Target, a DUF3037 domain-containing protein from Bacteroidales: MHDRDLYEYAVIRYVPDIEREEFVNVGLVMMCKRRRWMRVDIDVDCKRIGCISSIHSYDEIARQLSTFTSISAGEKHAGPIAVLPVEERFRWLTAVKSCCIQTSRPHPGFSDNLEHTFERLMNRLVR

Starting antibody Fv: VH: EVTLKESGPALVKPTQTLTLTCTFSGFSLSTEGMTVGWIRQPPGKALEWLANIHYDDKKYYNPSLKNRLTISKDTSKNQVVLTMTNMDPVDTATYYCARVTRGAMDVWGQGTMVTVSS VL: DIQMTQSPSSLSASVGDRVTITCLASEDVLDEVAWYQQKPGKAPKLLIYAASSLQSGVPSRFSGSGSGTDYTLTISSLQPEDFATYYCQQLFGEVWTFGGGTKVEIK

The two are predicted to dock like this:
């Protein structure tokens, strides 16, 4: 029996107007509870974002995206969510929010190399 | 020993709703990472995936059948139930349930033949 | 949806032959590919998972290879009990897809 780790991932999305159901993928968050592992990567293509809206400044988008990075890393200064176990941080990051940064619903998978799987998912879904 | 067994009607009339039950033993669907799926196979034809239900109650459906399928579980009874509405003769097939581990369907039930005839 | 194009749809071979079956995914499926053997009137049996890992109890003449979009099942020396239909399946993401199957017959 080959041991593979259960992980969950979600795509991070810019959603300028929820009623229009239009979005651009801007990053990835991935978590493995067993390994106490989480990773976020952000890749904002300003040209793609500009194609669906100019309502939000890039500074506001970047500010909201930096929350994903800080909470994923467990940085104490990012607030009370950042000090929670990795699964709880992931649930908070992937919860429905009333802002222009949302995620897809989480998707499970199995991996024998979490970092390699993360890079493949990032390339396939974001870049 | 891990086993799964499908049960339900062998004969269904067009437009009726099919309800199939998968009863399994040797594992629990409350175990982290555990999944049970449904697959069908029309006589002489290829396998077709229908739906999955995960340990955390996440559900996934074949998009071509999206409005006709409902999957649920009863963890205390070691059962998974698939409901398929508006049956048609083209839905005549053998229906399987299977355990999914490590990204594969590693144990299958024996299957149950469902005939839909007018 | 990710399509799995399996080829050939059928083949004839003799005992002892090397048999190769291919599946092409329409997108990268991150090696989430399984191979199954099915004999008439029976449920499918898992042979290979994660593209190349041999399931416990499966003879070593079966092997899987490939990555990205191109995947292959190989039977190094065909045995009488290997005459069956073979299916690939991709299990990436939310929607899972089987190939069309390959029937391996006695020549």
């Amino acid at each position: 029996m080959h041991d593979r780790d259960l992980y969950e991932y979600a795509v991070i999305r810019y959603v300028p107007d929820i009623e229009r159901e239009e979005f651009v993928n801007v990053g990835l968050v991935m978590m493995c509870k067993r390994r106490r592992w989480m990773r976020v990567d952000i890749d904002v293509d300003c040209k793609r974002i500009g194609c669906i809206s100019s309502i939000h400044s890039y500074d506001e988008i970047a500010r909201q995206l930096s929350t994903f990075t800080s909470i994923s890393a467990g940085e104490k200064h990012a607030g009370p969510i950042a000090v929670l176990p990795v699964e709880e941080r992931f649930r908070w990051l992937t919860a429905v929010k009333s802002c222009c940064i949302q995620t897809s619903r989480p998707h499970p998978g199995f991996s024998d190399n979490l970092e390699h799987t993360f890079e493949r998912l990032m390339n396939r879904l974001v870049r | 020993e891990v086993t799964l067994k499908e049960s339900g009607p062998a004969l269904v009339k067009p437009t009726q709703t099919l309800t199939l039950t998968c009863t399994f033993s040797g594992f629990s669907l409350s175990t982290e990472g555990m999944t049970v799926g449904w697959i069908r196979q029309p006589p002489g034809k290829a396998l077709e995936w229908l739906a999955n239900i995960h340990y955390d109650d996440k559900k996934y459906y074949n998009p071509s059948l999206k409005n006709r399928l409902t999957i649920s579980k009863d963890t205390s009874k070691n059962q998974v139930v698939l409901t398929m509405t508006n049956m048609d003769p083209v839905d005549t097939a053998t229906y399987y349930c299977a355990r999914v581990t490590r990204g594969a369907m590693d144990v299958w039930g024996q299957g149950t033949m469902v005939t839909v005839s007018s | 949806d990710i399509q799995m194009t399996q080829s050939p749809s059928s083949l004839s071979a003799s005992v002892g032959d090397r048999v190769t079956i291919t599946c092409l995914a329409s997108e990268d499926v991150l090696d989430e590919v399984a191979w199954y053997q099915q004999k008439p009137g029976k449920a499918p049996k898992l042979l290979i998972y994660a593209a190349s890992s041999l399931q416990s109890g499966v003879p070593s003449r079966f092997s899987g290879s490939g990555s990205g979009t191109d995947y292959t099942l190989t039977i190094s020396s065909l045995q009488p009990e290997d005459f069956a239909t073979y299916y690939c399946q991709q299990l990436f993401g939310e929607v899972w897809t089987f190939g069309g199957g390959t029937k391996v017959e006695i020549k």

The site spans the target's strands (L6, E8, H107, P108, F110), a loop bearing R4, and helical residues including R120, L121 and R124. Antibody residues are marked HC (heavy chain) or LC (light chain), and unmarked residues are the target's. Numbering is sequential along each chain. Every structure and outcome here is a prediction, with no experimental measurement behind it.

## HC position 33

How does HC G33→M change binding? It is predicted to erode binding, so the starting design remains the current lead. This CDR-H1 glycine just brushes L6 and F110, and with methionine the complex cannot be placed reliably. There may be too little room for a long side chain.

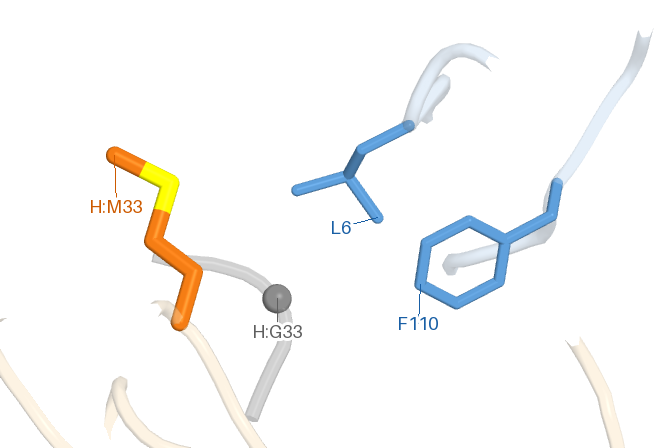
HC G33→M laid onto the earlier design's pose near L6 and F110, with the old residue gray, the new orange and the target blue. The close-ups each come from a single predicted structure, whose polar contacts are dashed; a bond that most other predictions lack is treated as absent in the text.

## HC position 54 and LC position 94

Does the HC H54→Y + LC E94→Y mutant lose affinity? No, it gains predicted affinity and becomes the current lead. In CDR-H2, tyrosine keeps histidine's contact with P108 and also reaches L6. In CDR-L3, glutamate's salt bridge to R105 and hydrogen bond to H107 give way to a tyrosine that lies against both and hydrogen-bonds to the R105 backbone. Broader packing may help, but neither substitution can take sole credit.

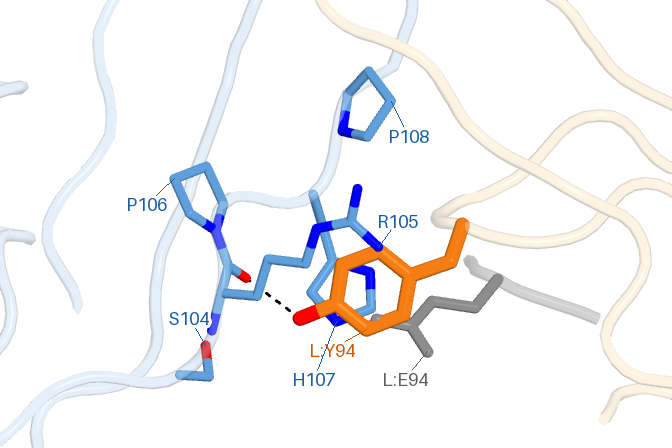
LC E94→Y beside target residues S104 through P108.

## HC position 35

Is the HC T35→V mutant a stronger or weaker binder than the current lead? Stronger, as modelled, and it is carried forward. The CDR-H1 threonine has no lasting target contact, whereas valine grazes F110. Swapping a hydroxyl for a methyl probably suits the nonpolar ring while adding little bulk.

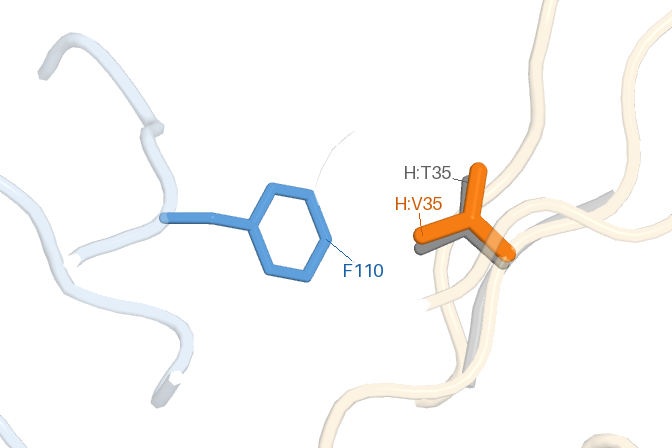
HC T35→V near target F110.

## HC position 56 and LC position 94

With HC D56→G + LC Y94→F, would binding get stronger? No, it is expected to weaken, and both are dropped. Glycine removes a CDR-H2 negative charge close to E8 and makes no stable contact itself. Phenylalanine lies along R105 through P108 but loses tyrosine's hydrogen bond to the R105 backbone. That loss, or a more flexible CDR-H2, could outweigh any relief from repulsion.

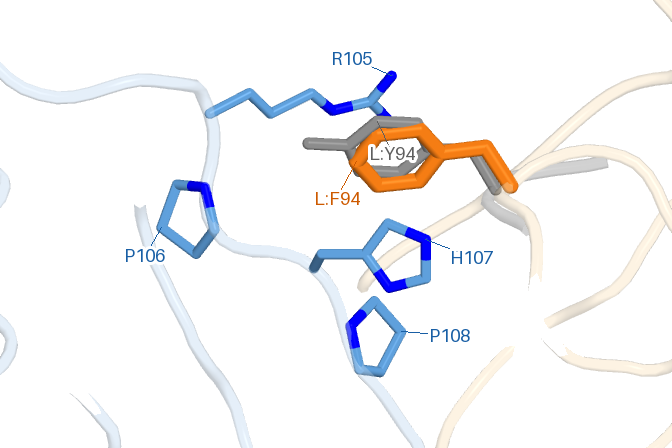
LC Y94→F alongside target R105 through P108.

## LC position 50

Which better describes the LC A50→W mutant, stronger or weaker than the current lead? Much weaker by prediction, so alanine stays. This small CDR-L2 side chain rests against R4, and tryptophan leaves the binding geometry uncertain. Its large ring probably crowds the arginine.

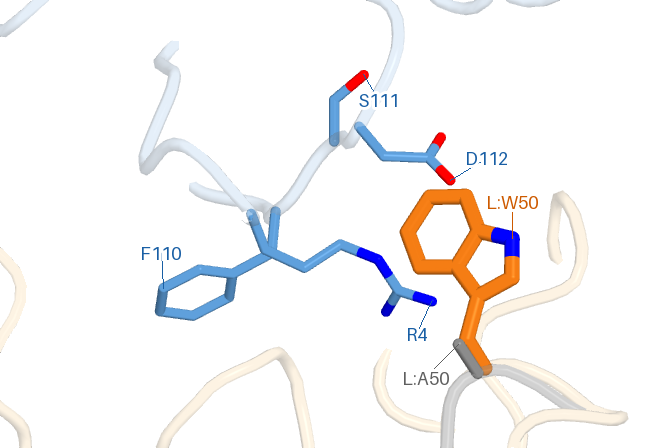
LC A50→W with target R4, F110, S111 and D112.

## LC positions 28 and 94

What is the call on LC D28→M + LC Y94→N: keep, cut or indifferent? Cut; computed binding worsens sharply. The CDR-L1 aspartate forms a salt bridge with R120 and contacts R124, while the tyrosine covers R105, H107 and P108. The mutant yields no dependable bound structure. Losing the charge, the ring or both could be responsible.

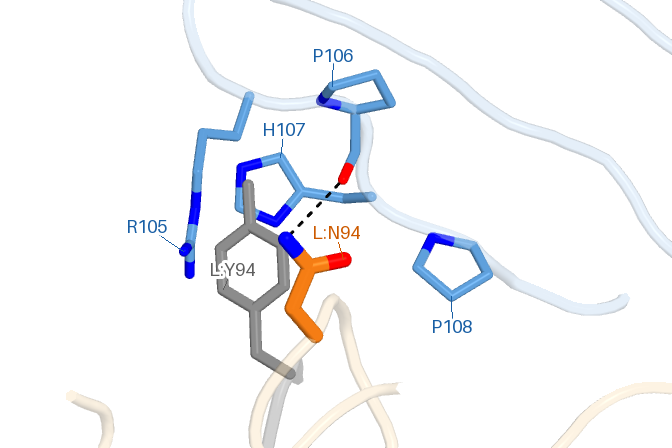
LC Y94→N near target R105 through P108.

## LC position 49

What does LC Y49→K do to binding? It lowers predicted affinity and is set aside. The framework tyrosine hydrogen-bonds to H2 and leans on R4, but lysine finds no consistent partner. R4 also loses its contacts with HC R102 and LC E32, which now engage D3 and Y7, respectively. An added positive charge plausibly unsettles this arginine.

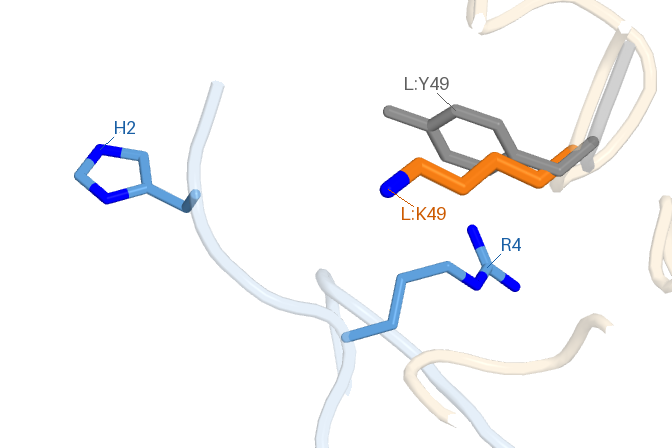
LC Y49→K with target H2 and R4.

## HC position 32 and LC position 28

Does HC E32→T + LC D28→E cost affinity? No, modelled affinity is roughly preserved, though the current lead stays unchanged. In CDR-H1, threonine still touches K33 and R34 but lacks glutamate's hydrogen bond to the R34 backbone. LC E28 keeps the R120 salt bridge, while its backbone hydrogen bond to R124 disappears, as does LC F92's contact with R124. The charge may matter more than these finer contacts.

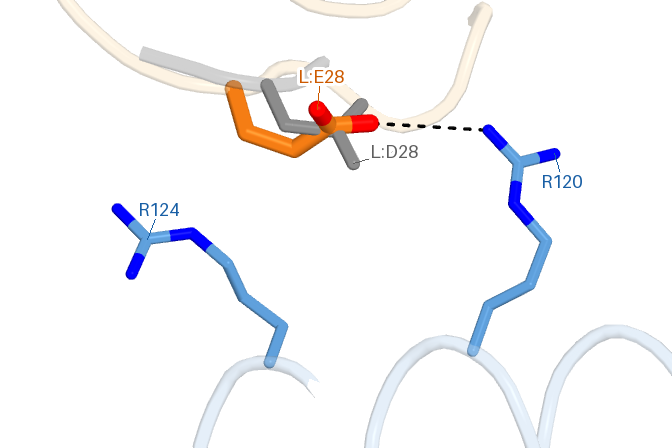
LC D28→E with target R120 and R124.

## HC position 103

Does the HC G103→D mutant bind more strongly or more weakly than the current lead? Far more weakly, by prediction, so glycine remains. This CDR-H3 residue lightly contacts R4 and F110, and with aspartate no trustworthy complex emerges. Although R4 offers an opposite charge, the space beside F110 may be too tight for the side chain.

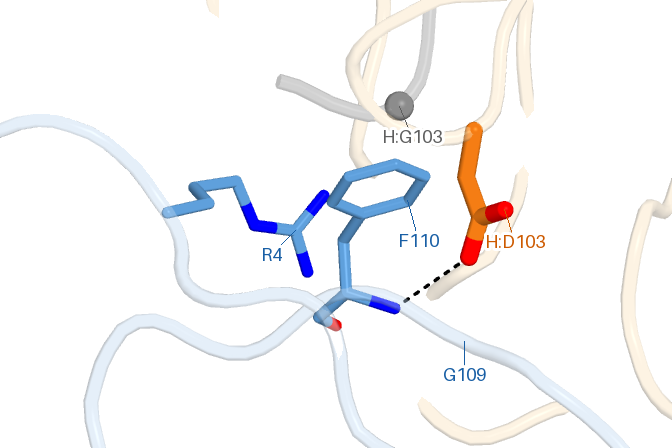
HC G103→D near target R4, G109 and F110.

## HC position 54

If the antibody carried HC Y54→D, would it bind more tightly? No, computed binding falls steeply, and tyrosine is retained. Its ring spans L6 and P108, whereas aspartate only skims L6. The salt bridge from LC D28 to R120 is also lost. A short, charged side chain seems a poor match for this nonpolar patch.

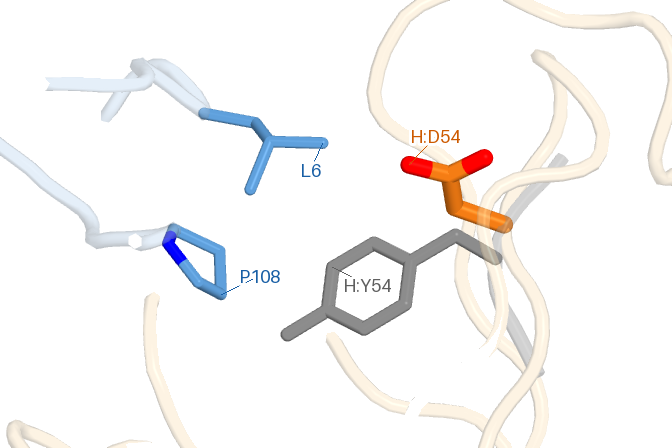
HC Y54→D with target L6 and P108.

## LC position 31

Is the LC D31→Y mutant better described as a stronger binder or a weaker one? It is predicted to be much weaker and is discarded. The CDR-L1 aspartate forms a salt bridge with R120, and the tyrosine mutant cannot be positioned with confidence. Lost charge pairing is a likely cause, though bulk may contribute.

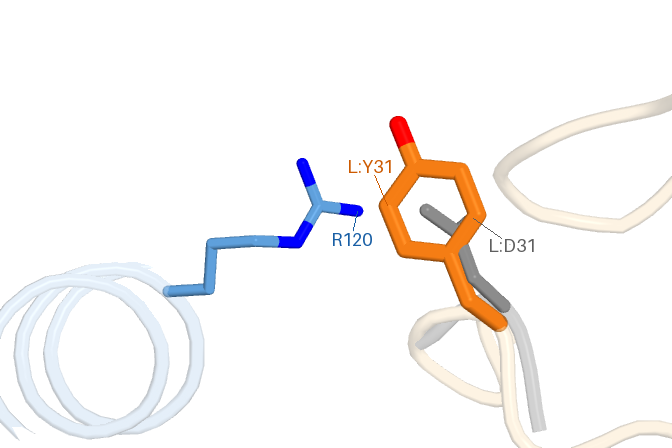
LC D31→Y beside target R120.

## HC position 103 again

Keep, cut or indifferent on HC G103→L? Cut; modelled binding is far worse. Leucine presses against F110, which glycine only brushes. New hydrogen bonds form to P106 and H107, but packing is lost between HC Y54 and L6, HC Y60 and P108, and HC R102 and R4. Since aspartate also fares badly, added size is the likely problem.

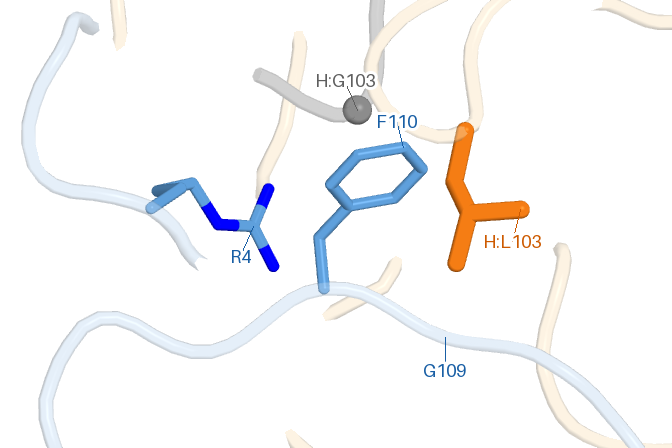
HC G103→L near target R4, G109 and F110.

## LC position 94

How does LC Y94→S affect binding? It boosts predicted binding, and this mutant becomes the current lead. Serine gives up tyrosine's packing and its bond to the R105 backbone, and hydrogen-bonds to H107 instead. Meanwhile, the LC F92 backbone loses its own bond to H107. A compact polar residue may fit more easily, but the contacts do not fully explain the gain.

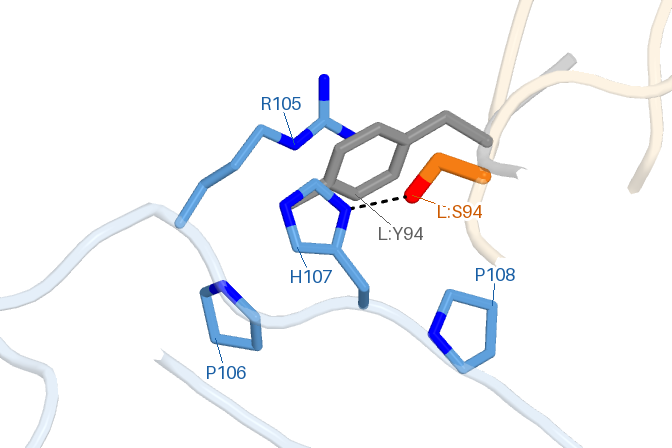
LC Y94→S alongside target R105 through P108.

## LC position 94 again

Does the LC S94→Q mutant lose affinity? Yes, computed affinity drops, so serine stays. Glutamine rests against H107 and hydrogen-bonds to the P106 backbone, giving up serine's bond to H107. The longer side chain may overshoot that partner.

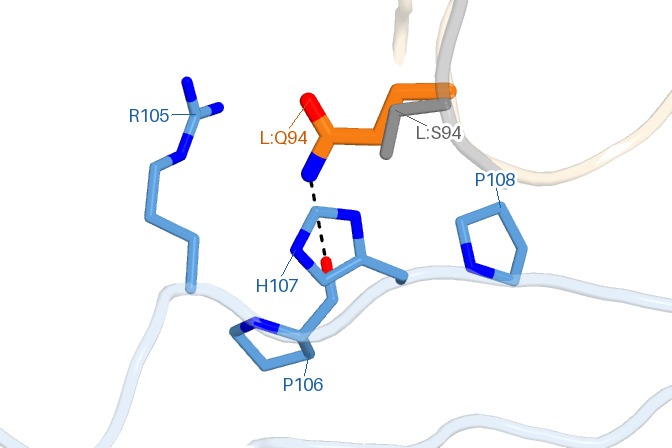
LC S94→Q alongside target R105 through P108.

## What this target wants from a binder

The best design overall carries HC T35→V + HC H54→Y + LC E94→S. It is predicted to bind far better than the start, with a confidently modelled interface.

Its sequence: VH: EVTLKESGPALVKPTQTLTLTCTFSGFSLSTEGMVVGWIRQPPGKALEWLANIYYDDKKYYNPSLKNRLTISKDTSKNQVVLTMTNMDPVDTATYYCARVTRGAMDVWGQGTMVTVSS VL: DIQMTQSPSSLSASVGDRVTITCLASEDVLDEVAWYQQKPGKAPKLLIYAASSLQSGVPSRFSGSGSGTDYTLTISSLQPEDFATYYCQQLFGSVWTFGGGTKVEIK

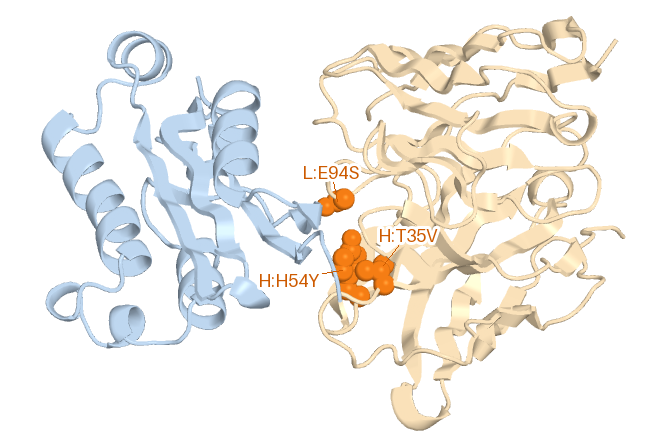
The whole final complex, with the target pale blue, the antibody pale orange and side chains that differ from the start as orange spheres.

The predictions favor acidic residues facing the target's helical arginines: LC D28 and LC D31 at R120, and LC E27 at R124. Glutamate appears tolerated at LC 28, and LC L30 and LC F92 cover neighboring L121. Over the strands, they favor an aromatic ring at HC 54 across L6 and P108, a small nonpolar residue at HC 35 near F110, and a short hydrogen-bonding side chain at LC 94 for H107. HC K58 pairs with E8, while LC E32, LC Y49, LC A50 and HC R102 hold R4.

They disfavor larger side chains at HC 33, HC 103 and LC 50, lysine at LC 49, aspartate at HC 54, and replacing the acids that meet R120 with bulkier neutral residues.